# Tuning a nanobody against a bacterial peptidyl-prolyl cis-trans isomerase

The target is a bacterial peptidyl-prolyl cis-trans isomerase: MSKMYTSPPELRIDPAKNYTATLQTNKGEVEVEFFPADAPNTVNNFVCLAEDGYFDETPFHRIVKGFVIQGGDPTGTGSGGPGYQFNDETVTRDYERGILAMANAGPNTNGSQFFIVLDDLRGRLPKNYTIFGRVTGGLDVVDAIAETPTASGRSGEKSTPTEPVTLEKVTVSES

The starting nanobody, numbered sequentially along its chain, is: DVQLQASGGGSVQAGGSLRLSCVASQNVSSFLSTGWYRQVPGSQRERVALIRNGKIYYAGSVEGRFTISRDNAKNSIYLQMNNLKPEDSAVYYCRALGEQFYWGQGTQVTVSS

Here is the predicted structure of the unmutated complex.
């Protein structure tokens, strides 16, 4: 069988340890810290995919100014994922600027797509999207990605980038 | 759905050459990306070479020595590896992106001093 994945990765991280990552983009680097105690399965999924090179050269395919930048779909269509889905984890934090959260298609449909919150979304976004980390450096790079020109997609939302904006590599550190 | 079969690994002396082949079960021009990765036991898979949207990317450690290519007529993706070094020893995997990622089986490359 040639499929890269058939099921969510088994837990490999230690939720009691600290996990950080550098997201190398064509606009610069973004530093993030993860919340493995809050969302151990989600952090484990992201870390395992990152270490497999899953996110290499993936686009930020949906950019909504003042709201989110979204990526983690290697196809760039908004429909792609790793070939499995896994459960939500309880949202205990607010959607503040710089939060990393999982995109989904309804309850318990997490795959690989994620978004970074651009602005305070308290009261605008229900707590249905597992929060698994936050930006600790390079918010100016996140803003540069968010300023990419966009066109209307199939939904009518002006969110489809008209220029390349790419997550080139994710490098994870444990401590 | 998609099957990839990698071959062409083997043992070679440092400075030698090998050519890896990866035959796909469907038209290779239909993939959004194709590439080669390598892995030493206990380490992360390392991207070696990637073709995406007509652009080619190489790891810095192999640039100038390795060349990735496609042959649409043979449904094949190749990695030409010249001037091989002992640190190139690894299991090499081809990868293709259709609706999702697909991997070939690994092919062992061993470079002796």

All structures and outcomes below are computed predictions, plausible but untested by experiment.

## 1. What does L32S/Y57H/Q100W do?

In the starting design, our first baseline, the nanobody's L32, Y57 and Q100 rest against the target's T75, E57 and K3, respectively. The variant is expected to be a much weaker binder. It has no reliable placement on the target, and the blame cannot be assigned to any one substitution.

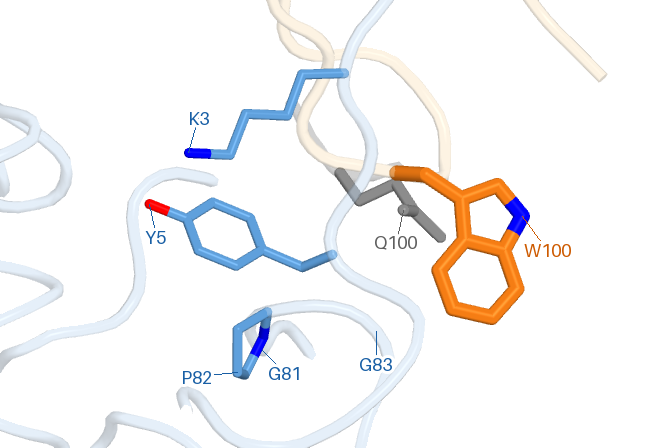
Q100W, with the old side chain in gray, the new one in orange, and target residues K3, Y5 and G81 to G83 in blue. Only one of the repeated predictions is pictured each time, with dashes for its possible hydrogen bonds; the discussion ignores those that don't recur across predictions.

## 2. How does L97R fare?

L97, in the nanobody's CDR3 loop, lies against the target's P74 and T75. Arginine here is predicted to weaken binding sharply. No convincing complex emerges, perhaps because a long, charged side chain suits the nonpolar proline ring poorly.

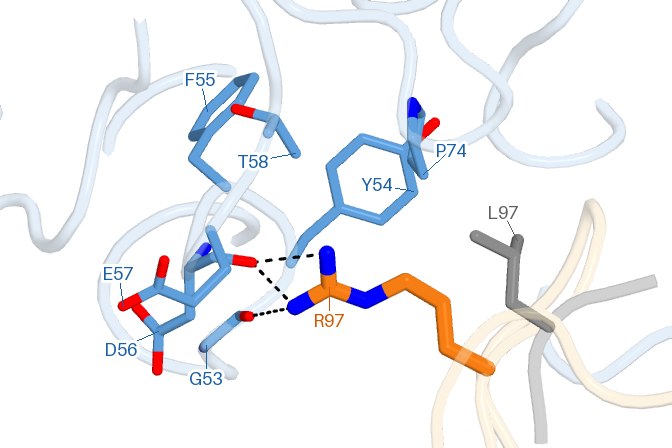
L97R beside target residues G53 to T58 and P74.

## 3. What happens with Q100G?

This substitution removes the CDR3 side chain that leans on the target's K3. The variant ranks far worse, and its position on the target is uncertain. Besides giving up that contact, glycine may make the loop too flexible.

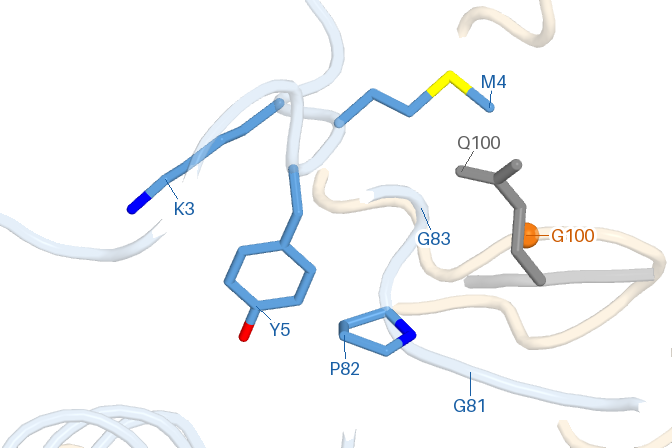
Q100G near target residues K3 to Y5 and G81 to G83.

## 4. What is the effect of F101R?

The nanobody's F101 nestles among the target's M4, Y54 and P74, and shares a backbone hydrogen bond with M4. With arginine, it is predicted to bind far more weakly. The complex is poorly defined, plausibly because this largely hydrophobic patch offers little to a charge.

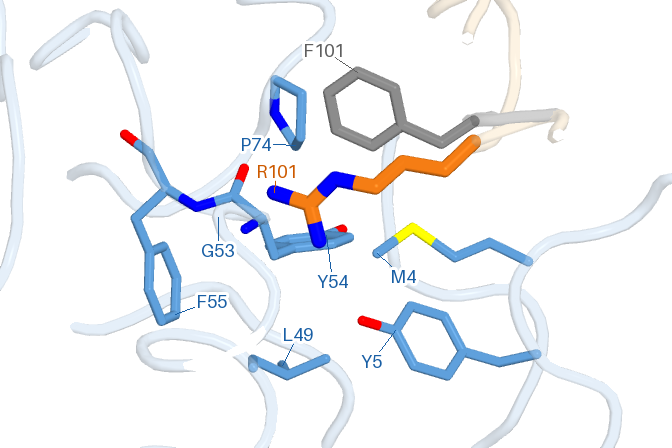
F101R with target residues including M4, Y5, Y54 and P74.

## 5. What about an aromatic ring, with L97F?

The leucine touching the target's P74 and T75 becomes a larger residue that is still hydrophobic. This is expected to reduce affinity greatly. No dependable binding arrangement appears, which suggests that shape matters here as well as hydrophobicity.

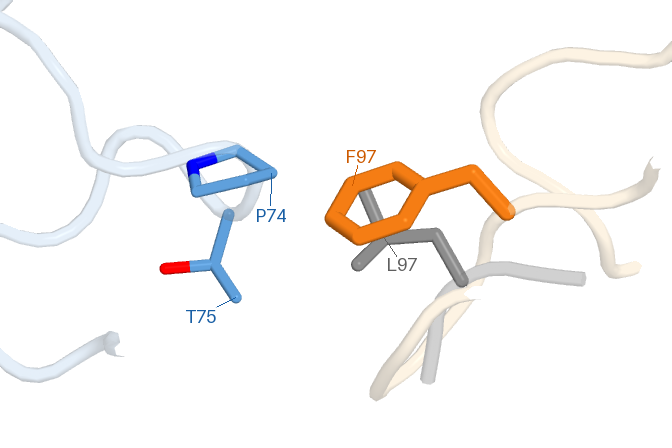
L97F next to the target's P74 and T75.

## 6. What does L50S change?

The nanobody's L50, in CDR2, presses against the target's acidic E57. With serine, the variant is expected to be a much stronger binder, and it becomes the baseline.

S50 hydrogen-bonds to the target's E57, as does the nanobody's S33. Framework residues Y37 and R45 gain hydrogen bonds to the target backbone at G53 and E51, respectively. Meanwhile, the target's E57 loses its contact with nanobody Y57 and a backbone hydrogen bond from nanobody R52, and the target's K3 parts from Q100. A small hydroxyl probably suits the carboxylate better than a greasy leucine does, letting the wider interface resettle.

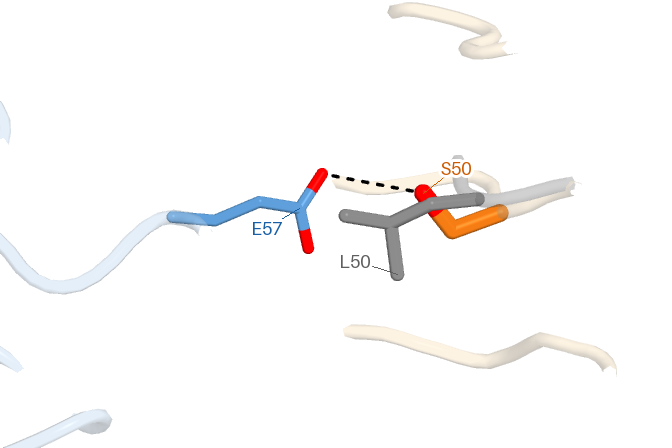
L50S beside the target's E57.

## 7. How does L97M compare?

Flexible methionine replaces the branched leucine that still meets the target's P74 and T75. The variant ranks far below the new baseline and cannot be placed with confidence. Even this mild exchange may lose a fit that depends on leucine's shape.

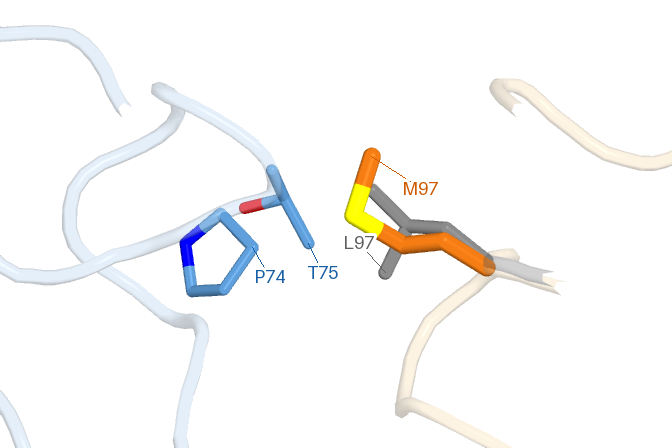
L97M with the target's P74 and T75.

## 8. What comes of Y102S?

The nanobody's Y102 now only grazes the target's K3. Serine in its place is predicted to weaken binding greatly, leaving no trustworthy model of the complex. So faint a contact does not explain so large an effect.

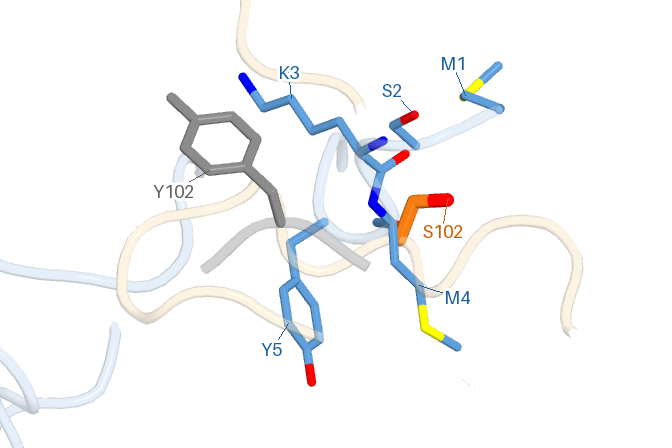
Y102S alongside target residues M1 to Y5.

## 9. How does L97F behave alongside S50?

Phenylalanine again replaces the leucine against the target's P74 and T75, this time in the baseline carrying L50S. The nanobody is once more predicted to bind much more weakly, with no settled orientation. The ring seems to fit poorly in either background.

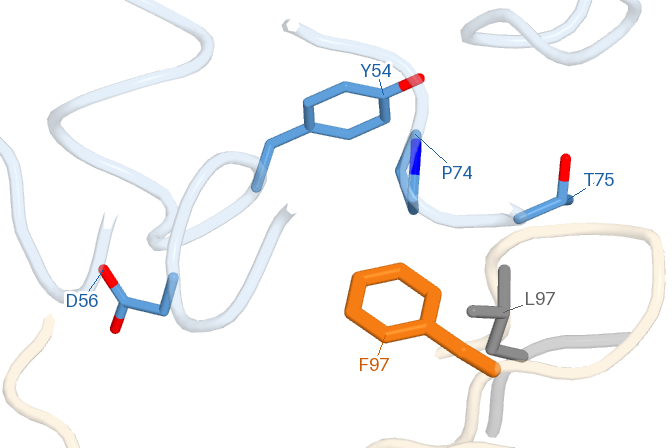
L97F near target residues Y54, D56, P74 and T75.

## 10. What does L32F/Q100L/F101D do?

The nanobody's L32 touches the target's T75, Q100 skims the target's Y5 and G81 to G83, and F101 sits against the target's Y5, Y54 and P74. The combination is expected to reduce affinity severely, and its binding geometry is unresolved. Aspartate on a hydrophobic patch is a reasonable suspect, though its effect is not isolated.

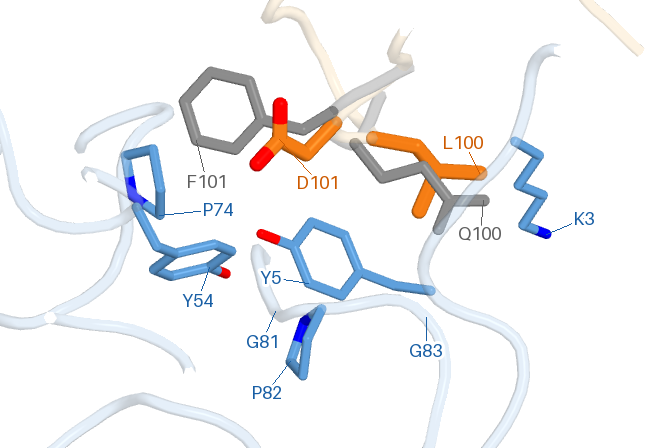
Q100L/F101D with target residues including Y5, Y54, P74 and G81 to G83.

## 11. Where does F101L lead?

Leucine is a smaller hydrophobic replacement for the ring contacting the target's Y5, Y54 and P74. This variant is predicted to bind more tightly, so F101L joins L50S in the baseline.

L101 keeps only the contact with the target's Y54. The nanobody's R95 gains hydrogen bonds to the target backbone at Y54 and D56, while its Y37 loses the one to G53. Less bulk may allow R95 to sit closer to that backbone.

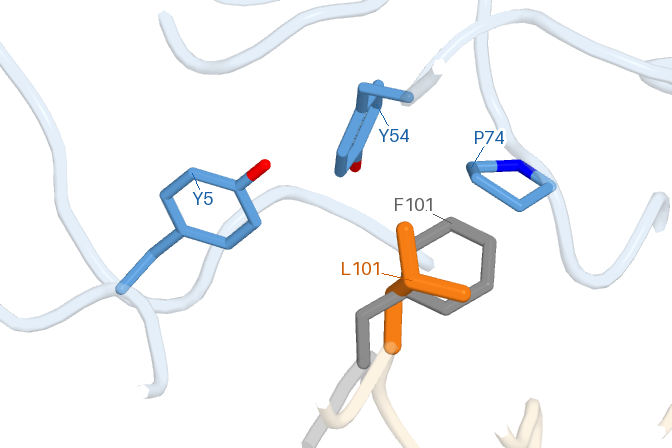
F101L among the target's Y5, Y54 and P74.

## 12. What is the effect of R95N?

The nanobody's R95 hydrogen-bonds to the target backbone at G53, Y54 and D56, and forms a salt bridge with E57. The asparagine variant is expected to be a far weaker binder. It finds no clear seat on the target, probably because a short, neutral side chain can supply neither arginine's reach nor its charge.

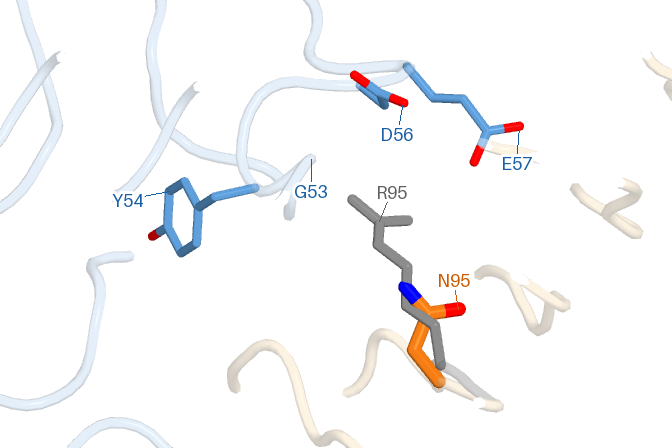
R95N with target residues G53, Y54, D56 and E57.

## 13. And what about the isomer, L101I?

The baseline's L101 rests on the target's Y54, and isoleucine moves its branch point nearer the backbone. The variant ranks worse. I101 touches both Y54 and P74 on the target, but the nanobody loses R95's hydrogen bond to the D56 backbone and Q105's contact with the target's M1. The different branching may shift the loop, so that a local contact comes at a cost elsewhere.

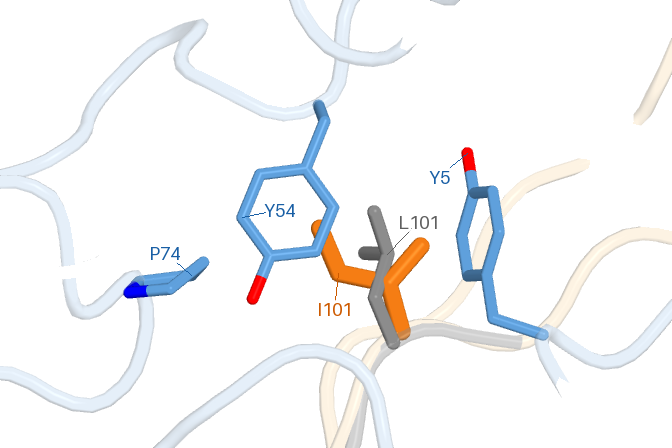
L101I beside the target's Y5, Y54 and P74.

## 14. How does S33A/R52Q/L101Y fare?

In the current baseline, S33 hydrogen-bonds to the target's E57, and L101 touches the target's Y54. The nanobody's R52 lies along E57 and hydrogen-bonds to the target backbone there and at P74. Together, the substitutions are predicted to weaken binding greatly, and no credible complex forms. Lost polar contacts around E57, renewed bulk at nanobody position 101, or both could be responsible.

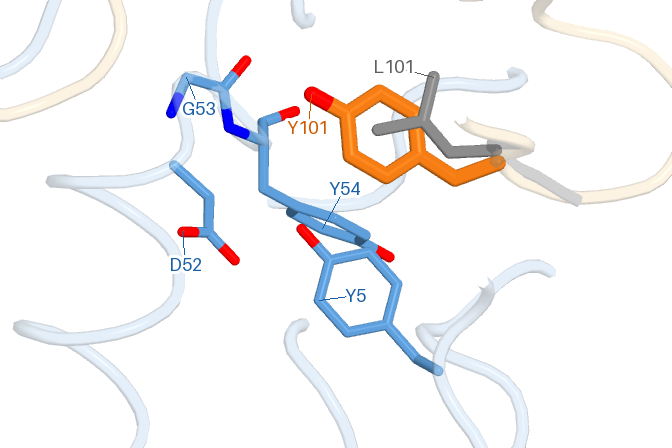
L101Y near target residues Y5, D52, G53 and Y54.

## 15. What does reversing a charge with R52E do?

Glutamate replaces the arginine that reaches the target backbone at E57 and P74. The nanobody is predicted to bind far more weakly, and its placement is unreliable. Glutamate's side chain cannot donate those hydrogen bonds and is probably repelled by the target's E57.

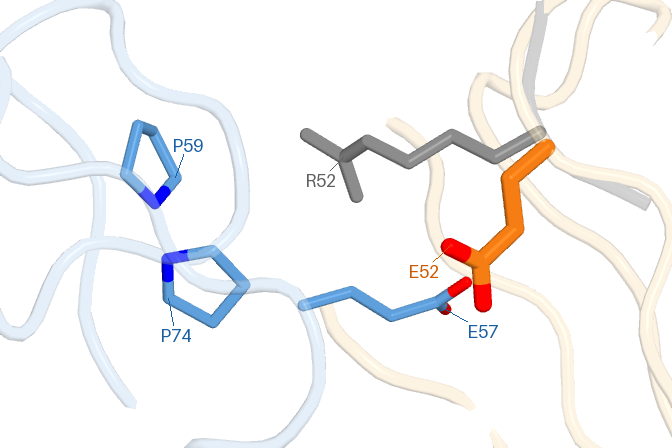
R52E with the target's E57, P59 and P74.

## 16. What happens with R52E/L101H/Y102R?

The same reversal beside the target's E57 now comes with substitutions at L101 and Y102, which touch the target's Y54 and M4, respectively. This variant ranks far worse than the baseline, with no well-defined complex. R52E is damaging enough alone, so the result says little about its companions.

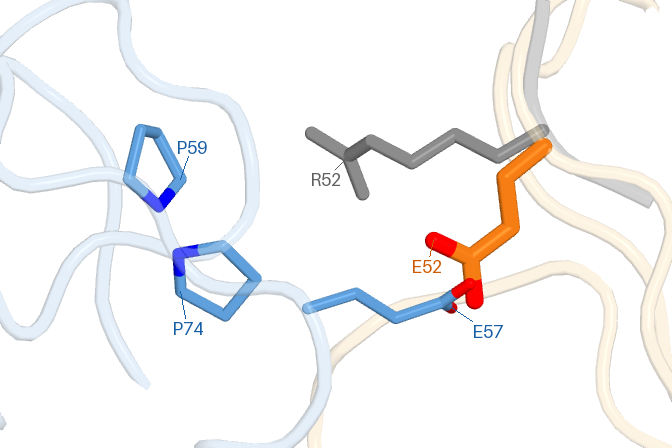
R52E in this combination, near the target's E57, P59 and P74.

## 17. How does G98L/L101M/Y102R compare?

In CDR3, G98 brushes the target's T75, while L101 and Y102 lie against the target's Y54 and M4. The combination is expected to enhance affinity, and all three substitutions enter the baseline.

L98 still only skims T75, M101 reaches the target's P74 as well as Y54, and R102 keeps the M4 contact. The nanobody's Y37 settles against the target's G53, while R95 gives up its hydrogen bond to the Y54 backbone. Methionine may be flexible enough to span the patch without straining the loop, but no single substitution can take the credit.

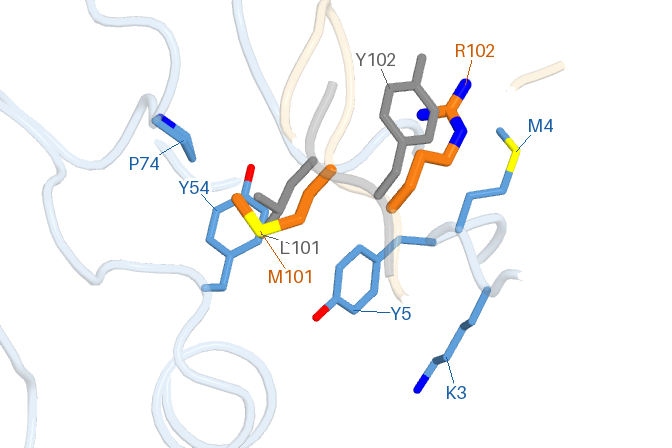
L101M/Y102R with target residues K3, M4, Y5, Y54 and P74.

## What does this target want from a binder?

The best design overall carries L50S/G98L/F101M/Y102R. It ranks far better than the start, and its interface is confidently predicted.

Its sequence is: DVQLQASGGGSVQAGGSLRLSCVASQNVSSFLSTGWYRQVPGSQRERVASIRNGKIYYAGSVEGRFTISRDNAKNSIYLQMNNLKPEDSAVYYCRALLEQMRWGQGTQVTVSS

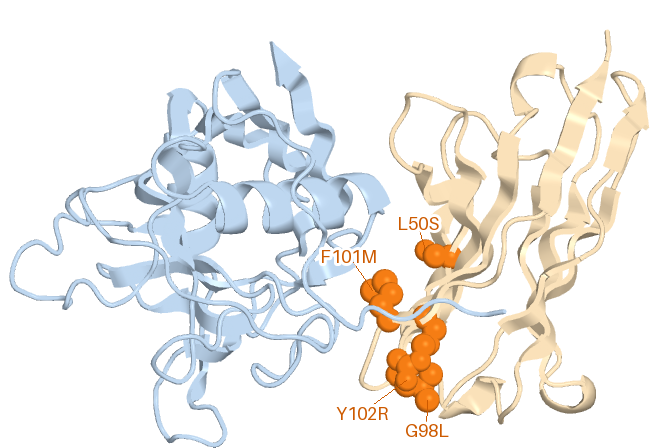
The final complex, with the target in pale blue, the nanobody in pale orange, and side chains that differ from the start as orange spheres.

Above all, the predictions favor hydrogen-bond donors and positive charge around the target's E57. The nanobody's S33 and S50 supply small hydroxyls, its R47 and R95 form salt bridges, and its R52 and R95 also reach the target backbone. Leucine at 50, glutamate at 52 and asparagine at 95 are all strongly disfavored.

Against the target's Y54, P74 and T75, the predictions favor hydrophobic side chains of particular shapes. Nanobody position 97 prefers leucine to methionine, phenylalanine or arginine. Position 101 does well with leucine, or with methionine in the final combination, less well with phenylalanine or isoleucine, and poorly in both variants that put a charge there.

Nearby in CDR3, the models argue for keeping Q100 over glycine, and for a large residue at 102, such as tyrosine or arginine, over serine. Framework residues Y37, Q44, R45 and W103 also contact the target, but they are never varied, so their preferences remain open.